The target is a DNA modification methylase from Microbacterium, possibly a single domain of it.

Target sequence: MLAAGALGTAVLLGASGCALISTQATTIQYSPSDGITVSAESGPVQIRNVLIVANEDGSAGNLLGAFVNSTDDNHTVSMEFGEPGSGISETVRVPANTVISLGVDGEEPILLEGIEMLPGSDVPASFQSGDGETILTDVPVLDGEQDYLAPFVPES

Starting binder sequence: GIRRYKHYIEIDLTGPYSEDDIEEIKEYAKKYNARSVSIKLIDLNNPDYQVNVPYNAKTGELKVYENGKLIDVKDIKDPDYKIKYRIALQ

Computed backbone of the complex, before any changes:
Amino acid sequence: MLAAGALGTAVLLGASGCALISTQATTIQYSPSDGITVSAESGPVQIRNVLIVANEDGSAGNLLGAFVNSTDDNHTVSMEFGEPGSGISETVRVPANTVISLGVDGEEPILLEGIEMLPGSDVPASFQSGDGETILTDVPVLDGEQDYLAPFVPES
Amino acid sequence: GIRRYKHYIEIDLTGPYSEDDIEEIKEYAKKYNARSVSIKLIDLNNPDYQVNVPYNAKTGELKVYENGKLIDVKDIKDPDYKIKYRIALQ
């Protein structure tokens, strides 16, 4: 799984025996494929499969996503949802060498309120961690009509 | 195929990307009187490569994200894609 055991081989031609051994193990996500990826320029925490599952009138939504910290330092992801300057700010603390997957394994989704999140739309958002850039993107909003998303519709 | 939900329509296609697909976003927005339309392009030969194109019909703003990084629409690559439209109904 890890490439560490192949270091001696890397010497042979600069063939970079340090190449990743498996493409599967660190990208296994049990989140739906409907989410988006945030550019790696946002910082040391990789942010993948981000989406919002909202109620019918778009007044509340639950944020889902995977936050991957493969570094030896603790990091916090800073996020803002909605129009710049009038949105909702949220954070996710991601300890060193940890994956936080919102909505899975006891990690509660993050409830968002106070912005419009109509199902089918996209919500402007920003993401940043560590020394990374503040990355502006658009986060998709879905509803619970798909069975795997239904548990994430916010309670009213 | 076409899937209809209460608040949005999804249309799934496969094929090479062309600039006509961007024009289809605007045509879908008009046809369905949509609030927004988006495309997701997933490279059939490299599923880790994705392009997302949200279009806001109210403002006319269209953005292109290559693996989350904003790019110019003319820089979208030409592989075969799994193409998903999401049309947000009023």
């Amino acid at each position: 799984m890890l490439a560490a055991g192949a270091l001696g081989t890397a010497v042979l031609l600069g063939a970079s025996g340090c190449a990743l051994i498996s493409t599967q193990a660190t990208t296994i996500q049990y989140s739906p494929s409907d989410g988006i990826t945030v550019s790696a320029e946002s910082g040391p925490v990789q942010i993948r499969n981000v989406l919002i599952v909202a109620n019918e009138d778009g007044s509340a939504g639950n944020l889902l996503g995977a936050f991957v910290n493969s570094t030896d330092d603790n990091h916090t992801v800073s996020m803002e949802f909605g129009e710049p300057g009038s949105g909702i700010s949220e954070t996710v603390r991601v300890p060193a060498n940890t994956v936080i997957s919102l909505g899975v394994d006891g990690e509660e989704p993050i409830l968002l309120e106070g912005i419009e999140m109509l199902p089918g739309s996209d919500v402007p958002a920003s993401f940043q961690s560590g020394d990374g850039e503040t990355i502006l993107t658009d986060v998709p909003v879905l509803d619970g009509e798909q069975d795997y998303l239904a548990p994430f519709v916010p309670e009213s | 195929g076409i899937r209809r939900y209460k608040h949005y329509i999804e249309i799934d296609l496969t094929g090479p990307y062309s600039e006509d697909d961007i024009e289809e976003i605007k045509e879908y927005a008009k046809k369905y009187n949509a609030r927004s339309v988006s495309i997701k392009l997933i490279d059939l030969n490299n599923p880790d490569y994705q392009v997302n194109v949200p279009y806001n019909a109210k403002t006319g703003e269209l953005k292109v994200y290559e693996n989350g990084k904003l790019i110019d629409v003319k820089d979208i690559k030409d592989p075969d894609y799994k193409i998903k439209y999401r049309i947000a109904l009023q």

All structures and binding effects described here are computed, not measured.

## Design 1: H7G and E10I

With H7G and E10I, affinity will probably fall sharply. In the parent, the starting binder, loop residue H7 rests against target P119, while E10 lies near the like-charged target D34. Glycine removes the ring and isoleucine the charge, but no reliable pose emerges to show which matters.

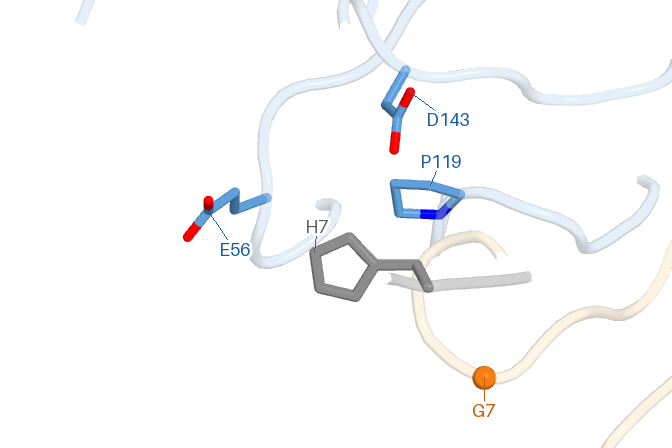
H7G on the parent's pose near target E56, P119 and D143, with the old side chain gray, the new one orange and target residues blue. Throughout, dashed lines are the polar contacts of just the one model drawn; the text goes by what most predictions agree on, which may be fewer bonds.

## Design 2: Y8F and S38T

The Y8F, S38T variant is predicted to bind far less tightly than the parent. Binder Y8 lies against target G120, L142 and D143 and hydrogen-bonds to Q146, while binder S38 grazes target D122. Phenylalanine lacks the hydroxyl and threonine adds a branch. Either could be costly, but the variant's placement is uncertain.

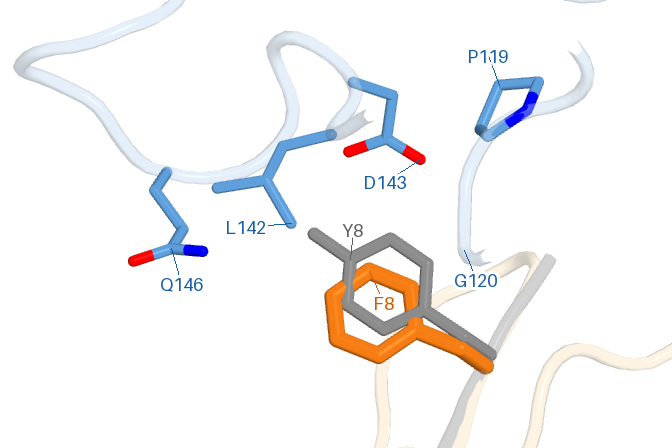
Y8F on the parent's pose, near target G120, L142, D143 and Q146.

## Design 3: Y65K and R86H

Following Y65K and R86H, the binder is expected to bind much more weakly. Parent Y65 covers target T137 and D138 and hydrogen-bonds to the latter, and parent R86 meets target L142. No dependable pose is found. Lysine may be a poor substitute for the ring despite the nearby acid, and histidine has less reach than arginine.

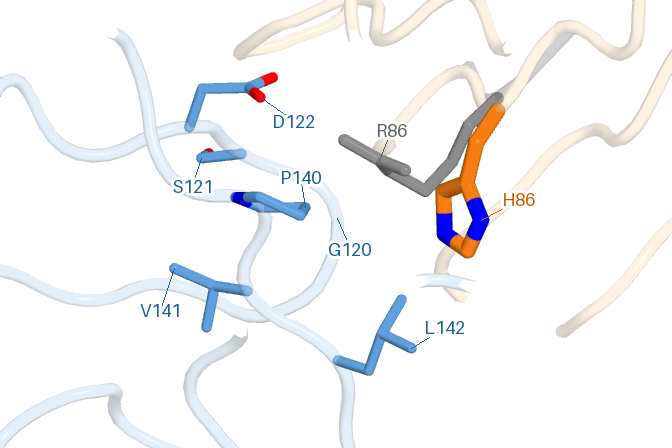
R86H on the parent's pose, near target G120, D122, P140 and L142.

## Design 4: S38L and A88I

In predicted binding, the S38L, A88I variant is severely impaired. Both changes enlarge small strand residues, binder S38 beside target D122 and binder A88 against target G120. Crowding is plausible, although the complex is too uncertain to confirm it.

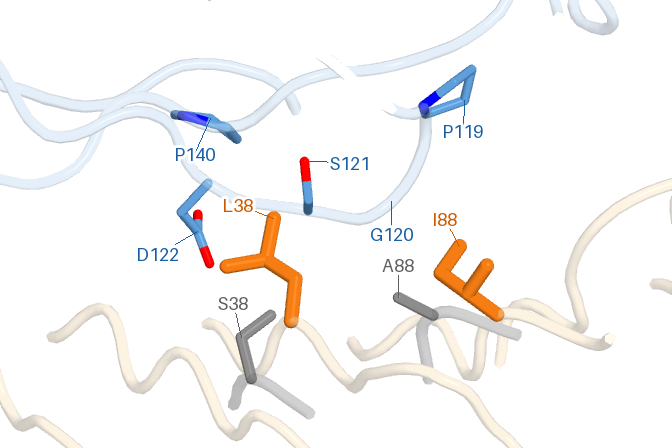
A88I and S38L, with target P119, G120, S121, D122 and P140.

## Design 5: H7R and Y65S

H7R with Y65S gives a probable large impairment. Arginine replaces the binder ring that touches target P119, and serine is likely too short to cover target T137 and D138 as Y65 does. The variant cannot be placed reliably.

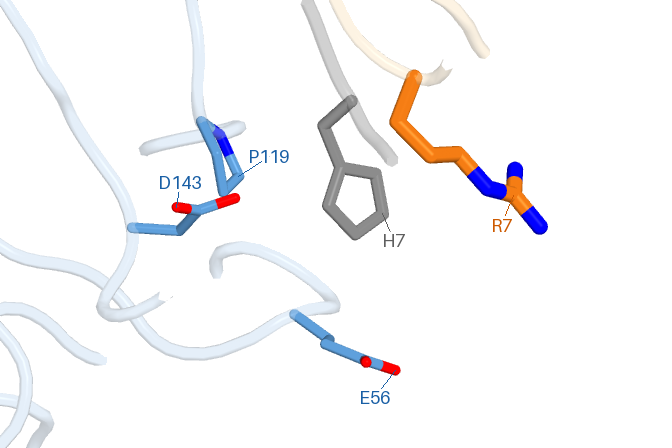
H7R on the parent's pose, near target E56, P119 and D143.

## Design 6: H7R and K40H

With H7R and K40H, predicted binding rises greatly, and the pose shifts. Binder R7 keeps the contact with target P119 and adds a hydrogen bond to the backbone of target E56, which suits its long, donor-rich side chain. Binder K40 had bonded to the backbone of target S33 and G35, whereas H40 only brushes D34 and G35. Neither change is isolated, but the result points to Y65S as the likelier liability in design 5. This variant becomes the parent.

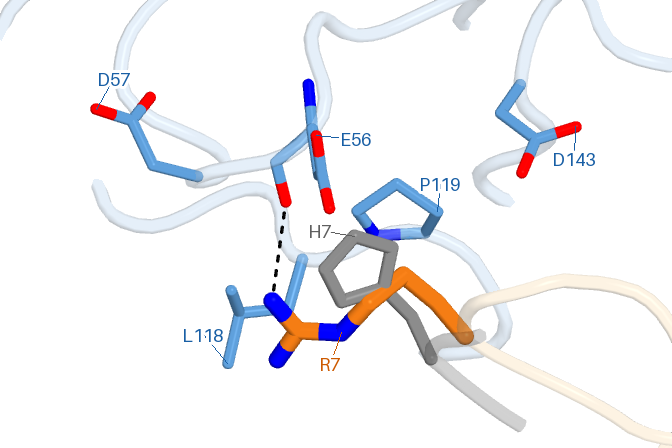
H7R, with target E56, D57, L118, P119 and D143.

## Design 7: R7H and N67Y

Given R7H and N67Y, affinity will probably drop steeply. Binder H7 touches target E56, P119 and D143, and its backbone bonds to D143, but the hydrogen bond to E56 disappears. So does the backbone bond from binder K6 to target E145. Binder position 67, previously skimming target T37 to S39, gains a backbone-to-backbone bond with S39, which apparently does not compensate.

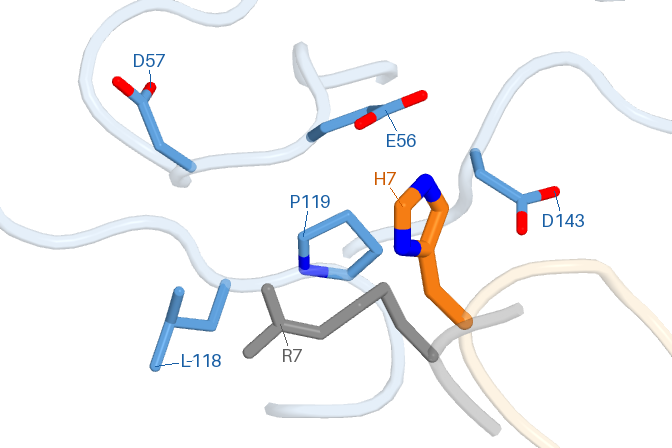
R7H, with target E56, D57, L118, P119 and D143.

## Design 8: E19P and Q50E

The E19P, Q50E variant is predicted to bind more tightly than the parent, in a shifted pose. Binder Q50 only grazes target G35, whereas E50 lies against target I36 and T37 and hydrogen-bonds to both the backbone and side chain of T37. A carboxylate is a good acceptor for such donors. Binder position 19, in a loop, has no lasting contact before or after, though an indirect effect of proline remains possible. Both changes are carried forward.

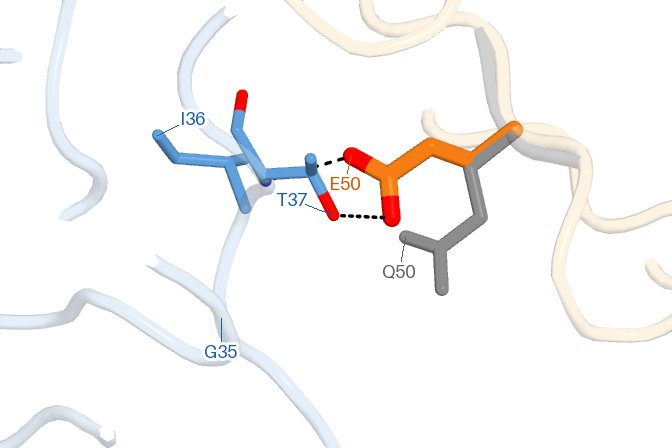
Q50E beside target G35, I36 and T37, with the old binder laid onto the new pose.

## Design 9: E24Y and K31I

Following E24Y and K31I, binding is expected to weaken greatly. Both sit in the binder's helix, where E24 brushes target I21 and neither K31 nor the replacements make lasting contact. The pose shifts, and binder K6, Y8 and S38 lose hydrogen bonds to target E145, D143 and D122, respectively. Local contacts do not explain these losses.

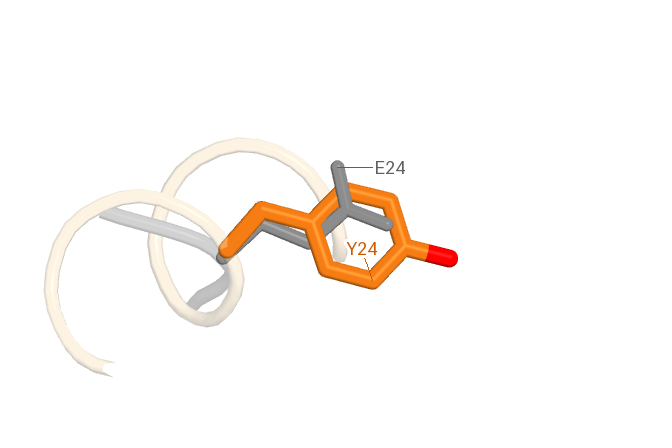
E24Y, with the old binder laid onto the new pose and no target residue close enough to draw.

## Design 10: E10I and L70P

Modelled binding of the E10I, L70P variant is heavily impaired. Binder I10 replaces the like-charge pairing with contacts to target D34 and L142, and binder position 70, previously free, now grazes target L136. As the pose shifts, binder R3 and Y5 engage target D34 and binder R4 bonds to target Q146. However, binder Y5 and K6 lose their hold on target E145, and binder R7 its bond to target E56.

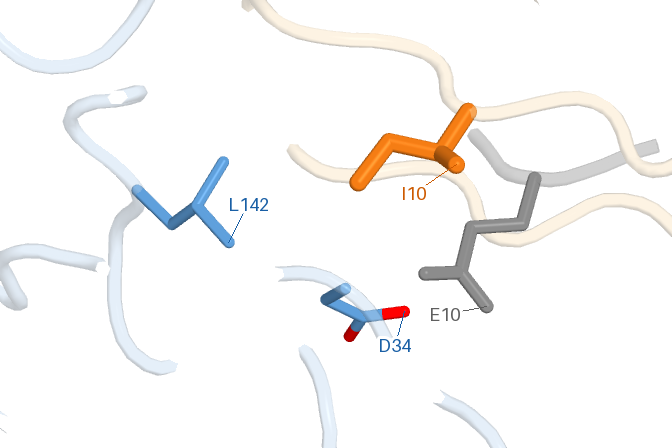
E10I beside target D34 and L142, with the old binder laid onto the new pose.

## Design 11: E10I and L62I

E10I with L62I amounts to a probable major impairment. Binder I10 touches target D34, while binder position 62 stays out of contact. The binder's N-terminal segment again trades target E145 and E56 for D34 and Q146. Recurrence with a different partner change implicates E10I, perhaps because the glutamate keeps binder R3 from being drawn to target D34.

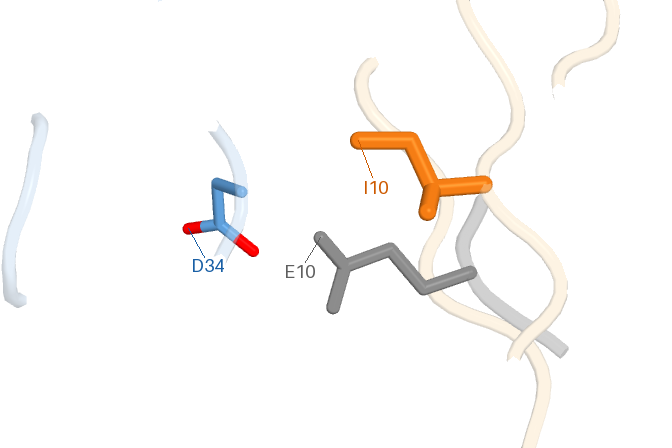
E10I beside target D34, with the old binder laid onto the new pose.

## Design 12: Y28I and S38E

Under Y28I and S38E, computed binding goes far down. Binder S38 hydrogen-bonds to target D122, whereas E38 brings a presumably repulsive charge beside it. Binder position 28 loses its light touch on target I21. In the shifted pose, binder R86 gains contact with target L142, but binder K6, Y8 and R35 lose hydrogen bonds to target E145, D143 and S121, respectively.

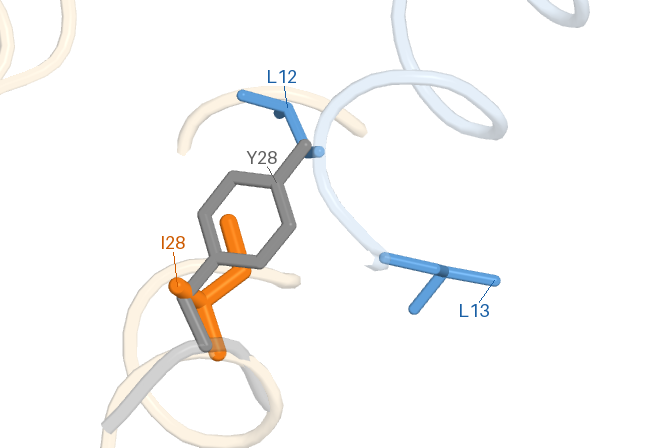
Y28I near target L12 and L13, with the old binder laid onto the new pose.

## Design 13: K63R and Y65R

With K63R and Y65R, affinity will probably decrease markedly. Parent K63 forms a salt bridge with target D138, which Y65 also covers and hydrogen-bonds. Two arginines yield no trustworthy pose, suggesting that positive charge alone does not satisfy this patch.

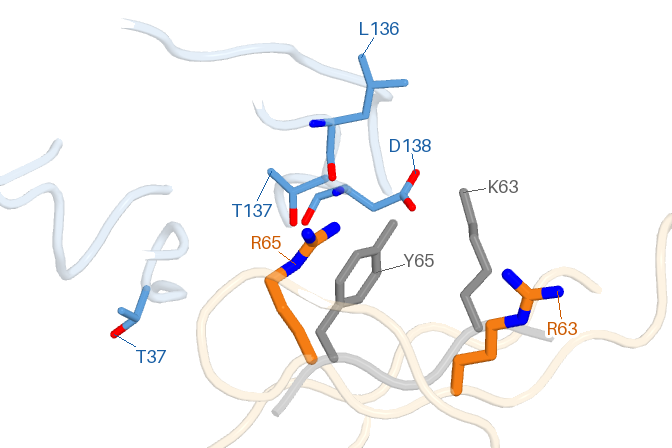
Y65R and K63R on the parent's pose, near target T37, L136, T137 and D138.

## Design 14: L13I and R86I

The L13I, R86I variant is predicted to bind about as tightly as the parent. Binder R86 touches target G120 and P140, bonds to the G120 backbone and forms a salt bridge with D122; I86 merely touches G120. Binder position 13 leaves target I21. The pose shifts, binder Y8 and S38 each lose a hydrogen bond, and binder D48 gains a salt bridge with target R48 that may offset the losses. The parent is retained.

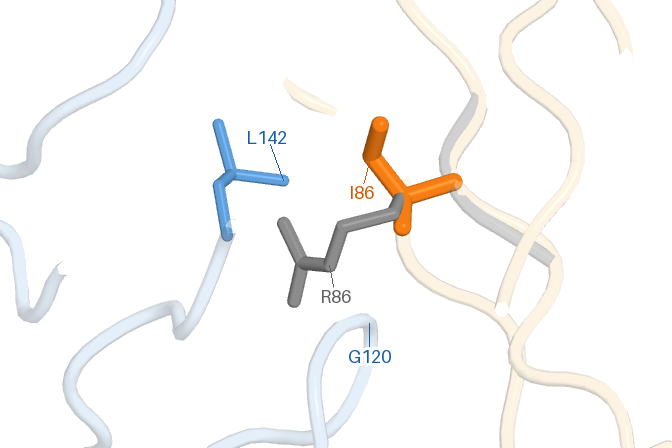
R86I beside target G120 and L142, with the old binder laid onto the new pose.

## Design 15: E50R and K69R

Following E50R and K69R, the binder is expected to bind far less tightly. Binder R50 abandons target I36 and T37 for hydrogen bonds to N49 and the backbone of P32 and G35, as might be expected when a donor replaces an acceptor. Binder K69's salt bridge with target E41 gives way to glancing contact with S39 and E41. The pose shifts, and binder S38 releases target D122.

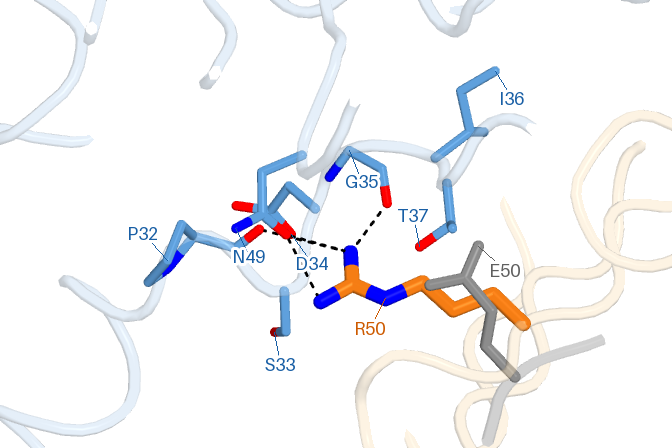
E50R, with target P32, G35, I36, T37 and N49.

## Design 16: Y28W and N67K

In predicted binding, the Y28W, N67K variant is impaired. Binder W28 loses the tyrosine's faint contact with target I21, and binder K67 skims target T37 to S39 just as asparagine does. The pose shifts, but these marginal contacts offer little explanation.

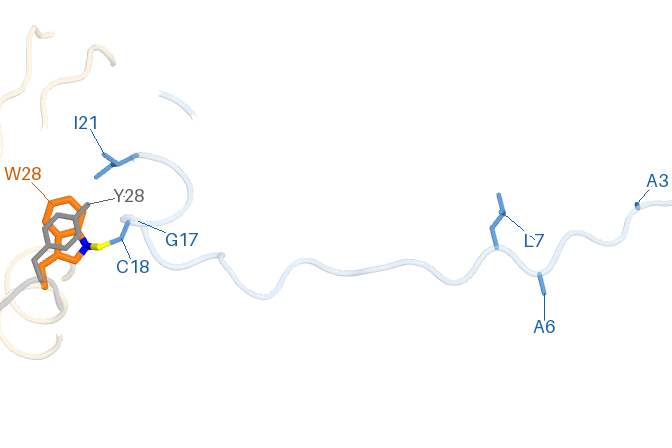
Y28W, with target A3, A6, L7, G17, C18 and I21.

## Overall design and target preferences

Design 8 is the best overall, carrying H7R, E19P, K40H and Q50E. Its interface is modelled with confidence, and it is predicted to bind far better than the starting binder.

Final binder sequence: GIRRYKRYIEIDLTGPYSPDDIEEIKEYAKKYNARSVSIHLIDLNNPDYEVNVPYNAKTGELKVYENGKLIDVKDIKDPDYKIKYRIALQ

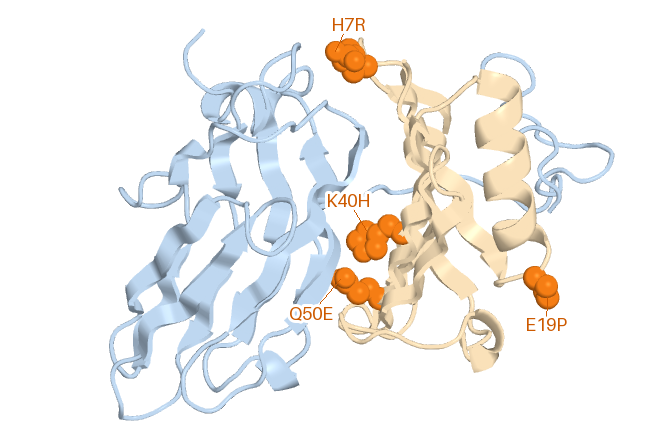
The final complex, with the target pale blue, the binder pale orange and side chains that differ from the start as orange spheres.

The predictions favor a binder whose residues 5 to 8 lie along target P119 and L142 to Q146, with arginine at 7 reaching the target E56 backbone and tyrosine at 8 bonding to target D143. Along target L118 to D122, they favor binder R35 as a donor and small residues at 38 and 88, while R86 appears more replaceable. Binder E50 suits target T37, binder Y65 and K63 suit target D138, and binder K69 and K84 pair with target E41 and D34, respectively.

The predictions disfavor isoleucine in place of binder E10, despite the nearby like charge, as well as bulk or negative charge at 38, arginine at 50 and loss of the ring at 65. Even peripheral changes to the binder's helix may unsettle the pose. Because every design pairs two changes, these single-position preferences remain inferences.